# Side-chain swaps in a nanobody against ALG13

The target was the UDP-N-acetylglucosamine transferase subunit ALG13 from Aphidomorpha.

Target sequence: MSTKSVFVTVGTTKFDELITSVTEDCVLEALKRKGYTSMTIQIGNGTFIIKPSNIVKISSYKFKSDIGLDMRNSDLVISHGGAGSIMQALDYGKPLLVVVNEKLMNNHQYELAEKLYKEKYLYYTTCKNLCNILENSDFSLLNSIKIDNSHKICKQIEYFFNV

Starting nanobody, numbered sequentially along the chain: EVQLVESGGGVVQPGGSLRLSCAASGFTISNYFLYWYRQAAGIERELIAAIFLSGLTSYVDSVKGRFTISRDNSENTMYLQMNSLRAEDTGLYYCATMSVNGPEFKPDYWGQGTLVTVSS

This is the structural model for those sequences.
Amino acid sequence: MSTKSVFVTVGTTKFDELITSVTEDCVLEALKRKGYTSMTIQIGNGTFIIKPSNIVKISSYKFKSDIGLDMRNSDLVISHGGAGSIMQALDYGKPLLVVVNEKLMNNHQYELAEKLYKEKYLYYTTCKNLCNILENSDFSLLNSIKIDNSHKICKQIEYFFNV
Amino acid sequence: EVQLVESGGGVVQPGGSLRLSCAASGFTISNYFLYWYRQAAGIERELIAAIFLSGLTSYVDSVKGRFTISRDNSENTMYLQMNSLRAEDTGLYYCATMSVNGPEFKPDYWGQGTLVTVSS
Repeated sequence: MSTKSVFVTVGTTKFDELITSVTEDCVLEALKRKGYTSMTIQIGNGTFIIKPSNIVKISSYKFKSDIGLDMRNSDLVISHGGAGSIMQALDYGKPLLVVVNEKLMNNHQYELAEKLYKEKYLYYTTCKNLCNILENSDFSLLNSIKIDNSHKICKQIEYFFNV
Repeated sequence: EVQLVESGGGVVQPGGSLRLSCAASGFTISNYFLYWYRQAAGIERELIAAIFLSGLTSYVDSVKGRFTISRDNSENTMYLQMNSLRAEDTGLYYCATMSVNGPEFKPDYWGQGTLVTVSS
């Protein structure tokens, strides 16, 4: 019962600001206080070199053929907000925190994140506010995708495919 | 080369059944979200069914209870079983896929479509 894990993913993108932010001591201490003991970081096309930590056990990789296993084995997903990553986390019933890339604020990721946040399927934040959100959010309050809401969620995500 | 090829379309009477197939080549569907879309003449393409990685399924209200999406990973094929067909189901049916690692904002691959005509 003692070990909870975090999976951080940026898909195929480069989002080194997120990678830097999730490894800051404030964030790692907030996660440790919430009972997380390990963090796996999938850095995609990023180039940031992650330093070891004595707060939370950190491992990292660029790509795997099956990042879904790491997601299924985690207790919290922190994601860059790509539609595929969001759908995968929701499908597996994982608590989800989306970190919006402020350099891409006009590309609909923010709009999708806000819509799903209002319906209680995820929390979202920016890199700057990451520590505060992790301290103050209760991920057990998030709704689950089910047979009776799955089409609505699919349509919301698909809407942003067509823009 | 990646392809999705739909088959199983045709002409059927109201109340009849059809089973559409979508065979994938050049990739394996096991890590993909799978979709069926429908496009009637003069109307935008509509998502009608989805099957998630977990096996959770999703349907638009107009087909719930009549259509069943499924996948067979060993045959690398997805299916749409269409029962109790109505004239309004007439259209071009497309399969589509979205990988968990593919482009973030659109389905990765689309089929060319198979025509379903429901008429007496």

All structures and changes in binding were predicted by computer, not measured in the lab.

## 1. Ser54 to His

Binding-wise, the Ser54 to His variant was predicted to be impaired relative to the starting design. In the binder's CDR2, Ser54 had hydrogen-bonded to target Asp91 through both its hydroxyl and its backbone. The variant could not be placed reliably on the target, but a bulky ring plausibly could not reproduce that close pairing. The start remained the incumbent.

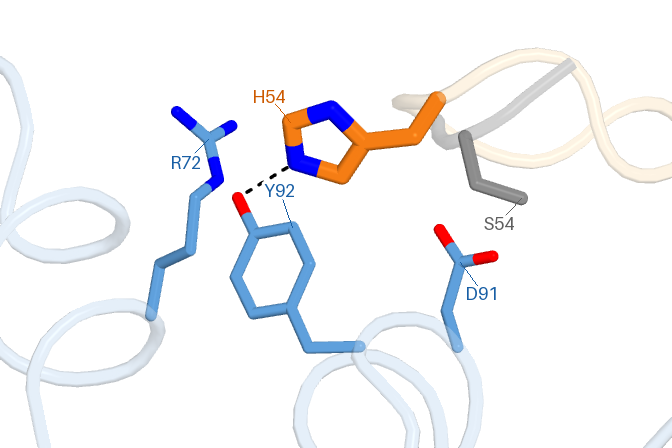
Ser54 to His near target Arg72, Asp91 and Tyr92, with the old side chain gray, the new one orange and target residues blue. Throughout, dashed lines are the polar contacts of just the one model drawn; only those that persist from model to model count as bonds in the text.

## 2. Leu56 to Phe and Val100 to Leu

Consider Leu56 to Phe with Val100 to Leu. Relative to the incumbent, predicted affinity was lowered, and neither swap was kept. Leu56 in CDR2 had rested against target Ile145, Lys146, Ile147 and Ser150, and Val100 in CDR3 against target Gln88. Both swaps added hydrophobic bulk, so crowding was possible, though no dependable structure showed where.

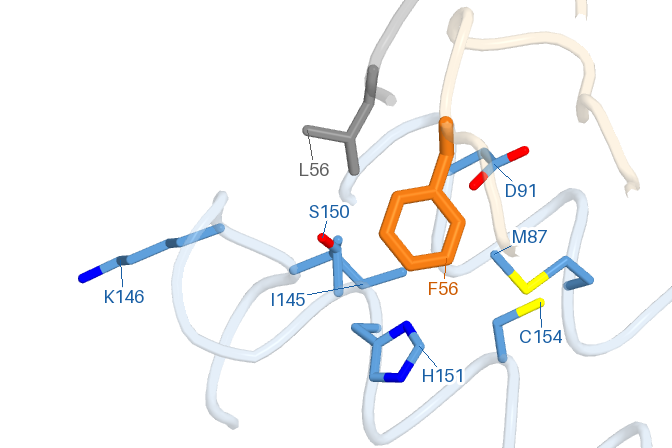
Leu56 to Phe, with target residues including Ile145, Lys146 and Ser150.

## 3. Phe52 to Gly and Pro107 to Leu

Phe52 to Gly with Pro107 to Leu was worth a look, because it impaired modelled binding. The CDR2 ring of Phe52 had covered target Met87, Asp91, Ile145 and Cys154, while Pro107 in CDR3 met target Phe161. The new pose was uncertain. Glycine would leave a largely nonpolar patch bare, and losing proline could loosen the loop. Both swaps were dropped.

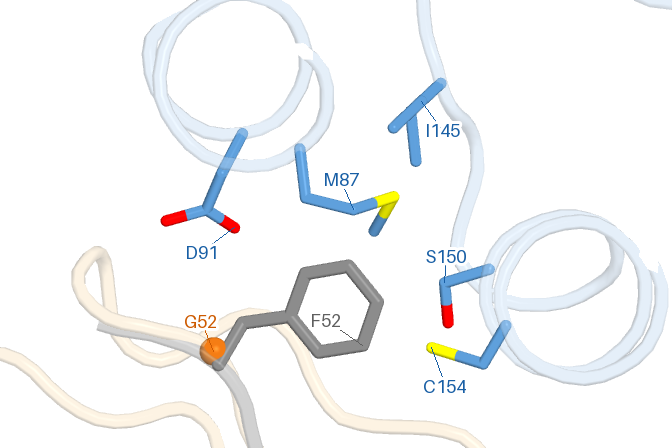
Phe52 to Gly beside target Met87, Asp91, Ile145, Ser150 and Cys154.

## 4. Val100 to Thr

Per the model, Val100 to Thr probably left recognition of the target about the same. Threonine, shaped much like valine, preserved the packing against target Gln88 and added a hydrogen bond to it. That bond may only have repaid the cost of taking a hydroxyl out of water. The incumbent kept valine.

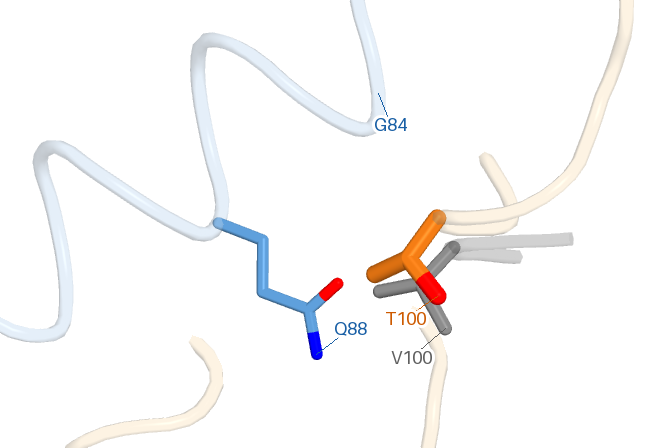
Val100 to Thr beside target Gly84 and Gln88.

## 5. Met98 to Asp

For the Met98 to Asp variant, computed binding was impaired, so methionine stayed. This CDR3 side chain had lain against target Met87 and Phe161. No trustworthy pose emerged for aspartate, but a short, charged group seemed a poor match for those greasy neighbours.

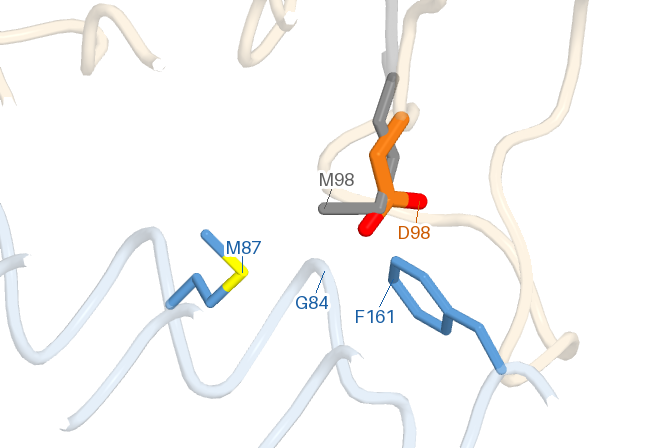
Met98 to Asp near target Gly84, Met87 and Phe161.

## 6. Phe33 to Ile and Pro103 to Glu

Take Phe33 to Ile with Pro103 to Glu. Predicted affinity was raised, and this variant became the incumbent. In CDR1, Phe33 had touched target Met87, Gln88 and Asp91, whereas isoleucine reached only Met87.

In CDR3, Pro103 had made no lasting contact. Glutamate hydrogen-bonded to target Thr12 and His80 and lay against Thr13, while its backbone bonded to target Ala83 and Gln109. Nearby, binder Val100 and Gly102 gained backbone bonds to target Gln88 and Gly84, respectively. A carboxylate probably suited these polar target loops, and replacing proline also freed a backbone NH. This round alone could not separate the two swaps.

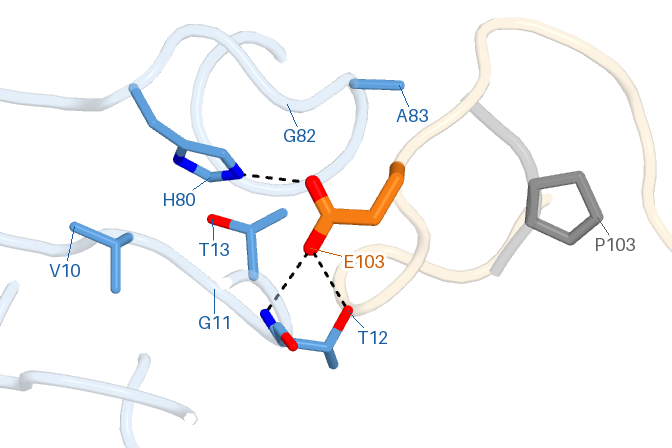
Pro103 to Glu near target Thr12, Thr13, His80 and Ala83, with the old binder laid onto the new pose.

## 7. Val100 to Ile and Pro107 to Asn

Val100 to Ile with Pro107 to Asn merited attention, because it greatly impaired predicted binding. The original residues had contacted target Gln88 and Phe161, respectively, and the variant's contacts could not be established. Isoleucine might have crowded the newly bonded CDR3, or asparagine might have cost it rigidity and nonpolar packing. Neither was carried forward.

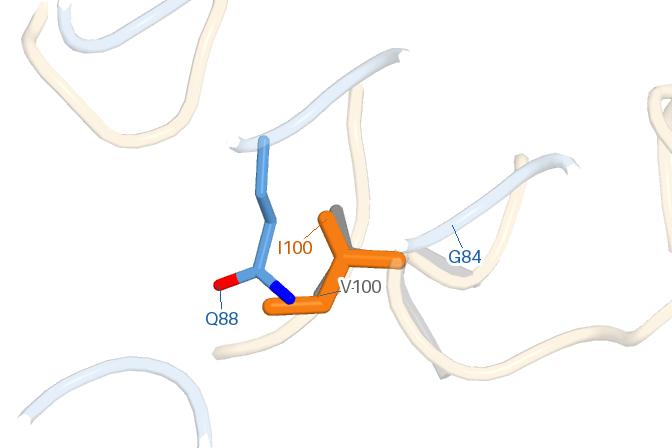
Val100 to Ile near target Gly84 and Gln88, with the variant laid onto the earlier design's pose.

## 8. Ser54 to Arg and Val100 to Thr

According to the model, Ser54 to Arg with Val100 to Thr probably impaired recognition severely, and the incumbent stood. Binder Ser54 had been bonding to target Asp91 and leaning on Tyr92. Threonine at 100 had been tolerated in an earlier background, so suspicion fell on arginine. Although its charge complements aspartate, it may have been too long to fit. No reliable pose was available to check.

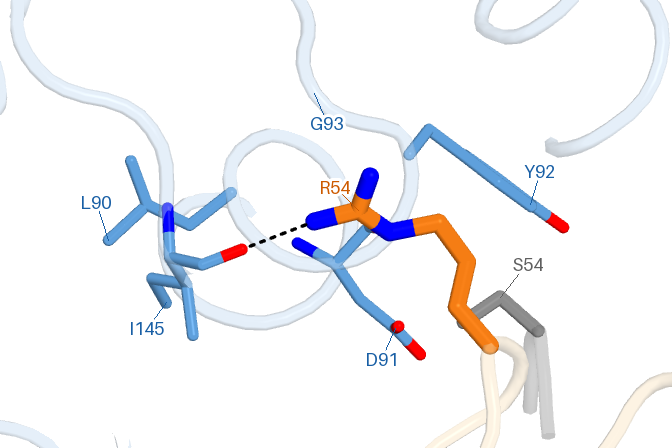
Ser54 to Arg, with target residues including Asp91, Tyr92 and Ile145.

## 9. Phe52 to Trp and Ser54 to Arg

In binding terms, the variant with Phe52 to Trp and Ser54 to Arg was predicted to be strongly impaired, and it was set aside. Both swaps enlarged CDR2 residues that had met target Asp91, with binder Phe52 also covering the patch around target Met87. The new arrangement was unresolved, but overfilling this area was a reasonable explanation.

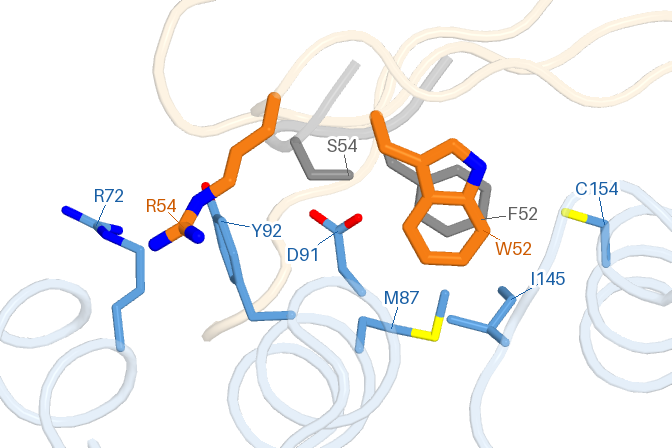
Phe52 to Trp and Ser54 to Arg near target Met87, Asp91 and Tyr92, with the variant laid onto the earlier design's pose.

## 10. Ser54 to Thr and Val100 to Ser

Consider Ser54 to Thr with Val100 to Ser. Expected affinity fell far below that of the incumbent, which was retained. Threonine still offered a hydroxyl for target Asp91, but its extra methyl might have disturbed the geometry. Serine at 100 offered less surface to target Gln88. With both changed and no credible pose, the cause stayed open.

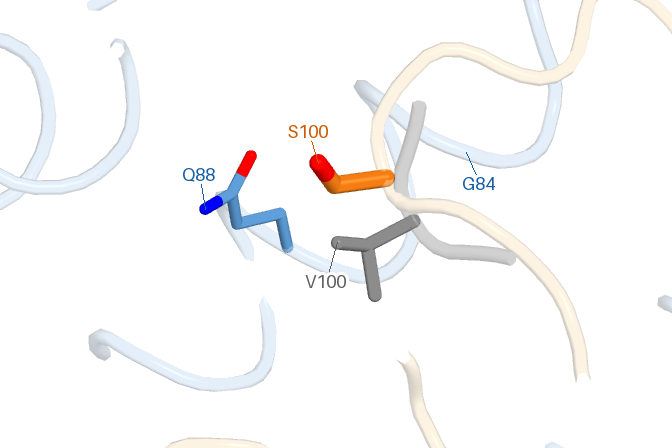
Val100 to Ser beside target Gly84 and Gln88.

## 11. Ser99 to Gln and Glu104 to Met

Ser99 to Gln with Glu104 to Met deserved a look, because it sharply impaired modelled binding. In CDR3, Ser99 had only grazed target Gly84, and Glu104 had only brushed target Ala83 and Phe161. These faint contacts did not explain the loss, and the variant had no convincing placement. Both swaps were discarded.

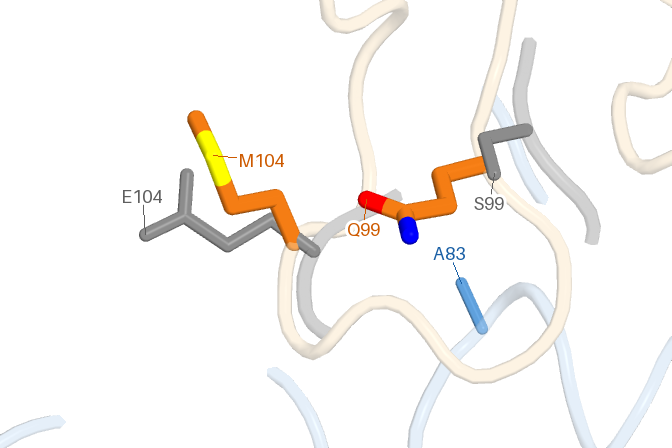
Glu104 to Met and Ser99 to Gln, with target Ala83.

## 12. Ser54 to Phe

Per the model, Ser54 to Phe probably weakened recognition greatly, so serine stayed. Phenylalanine removed the hydroxyl that had bonded to target Asp91 and would need much more room beside target Tyr92. Its contacts were uncertain, but like histidine in round 1, it suggested that this site preferred a small hydrogen-bond donor.

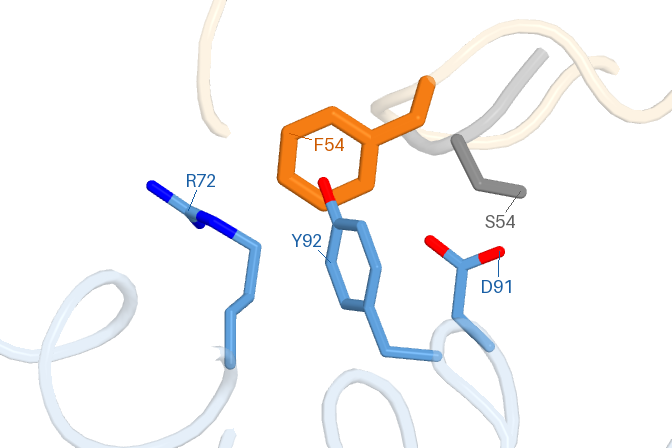
Ser54 to Phe near target Arg72, Asp91 and Tyr92, with the variant laid onto the earlier design's pose.

## 13. Tyr59 to Ile and Gly102 to Ser

Binding-wise, the variant with Tyr59 to Ile and Gly102 to Ser was predicted to be improved, and it became the incumbent. Position 59 in CDR2 only skimmed target His151, before and after. In CDR3, Ser102 kept glycine's backbone bond to target Gly84 and added one to Ala83, perhaps because the less flexible serine steadied the loop.

Elsewhere, binder Leu47 gained a backbone bond to target His151, while binder Met98, Lys106 and Pro107 lost their packing against target Phe161. Neither swap could be credited alone.

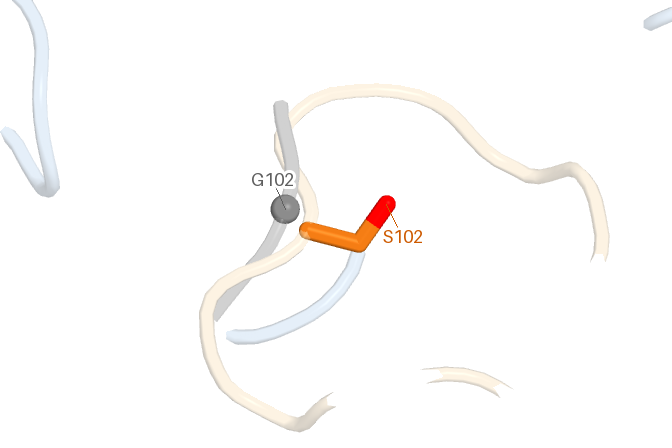
Gly102 to Ser, with no target residue close enough to be drawn.

## 14. Ile33 to Phe

Take Ile33 to Phe, which restored the starting residue. Predicted affinity was raised over the incumbent, and the swap was kept. The ring held the contact with target Met87 and regained Gln88, probably covering that helix more fully. Among other shifts, binder Leu56 gained packing against target Ser150, while binder Leu47 lost its new backbone bond. In hindsight, the gain in round 6 likely came from Glu103.

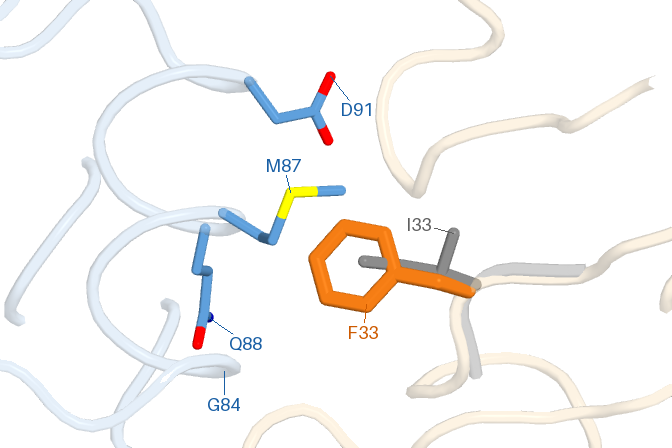
Ile33 to Phe beside target Gly84, Met87, Gln88 and Asp91.

## 15. Phe105 to Lys

Phe105 to Lys was worth examining, because it impaired computed binding. The CDR3 ring had nestled among target Met87, Ile157, Glu158, Phe161 and Val163, whereas lysine touched only target Phe160. CDR3 gained hydrogen bonds elsewhere, but framework Tyr37 lost its bond to target Glu158, and framework Leu47 lost packing against target His151 and Lys155. The mostly hydrophobic patch apparently suited a ring better than a charged chain, and phenylalanine stayed.

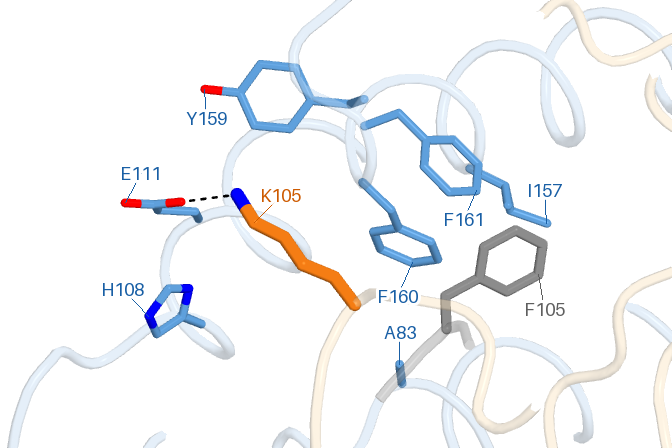
Phe105 to Lys, with target residues including Ile157, Phe160 and Phe161.

## What this target wants from a binder

The best design came from round 14 and was predicted to bind far better than the start. It carried Tyr59 to Ile, Gly102 to Ser and Pro103 to Glu, and its modelled interface was moderately confident.

Final sequence: EVQLVESGGGVVQPGGSLRLSCAASGFTISNYFLYWYRQAAGIERELIAAIFLSGLTSIVDSVKGRFTISRDNSENTMYLQMNSLRAEDTGLYYCATMSVNSEEFKPDYWGQGTLVTVSS

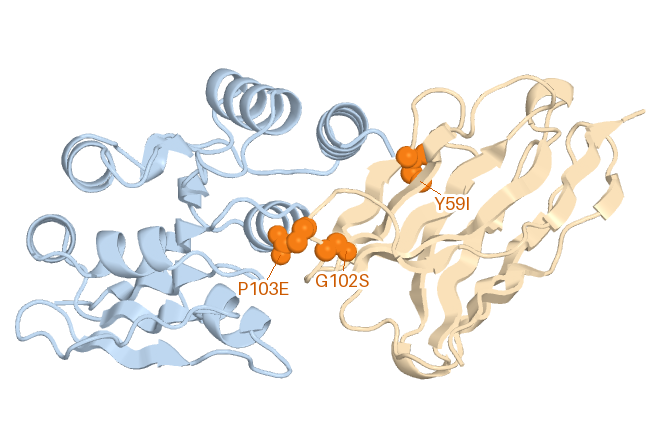
The whole final complex, with the target pale blue, the binder pale orange and side chains that differ from the start as orange spheres.

The predictions favored aromatic side chains around target Met87: binder Phe33 and Phe105, each tested singly, and Phe52, changed only in pairs. They favored a small hydroxyl, binder Ser54, against target Asp91. In CDR3, they favored methionine over aspartate at 98 and accepted valine or threonine at 100. On evidence from paired swaps, they also favored binder Glu103 reaching target His80, with the backbone of binder residues 102 and 103 bonding to the target's Ala83 and Gly84 stretch.

The predictions argued against bulk at binder position 54 and against the charges tried at 98 and 105. Less certainly, they discouraged resizing binder Phe52, Leu56 or Val100, replacing Pro107, or changing Ser99 and Glu104 together.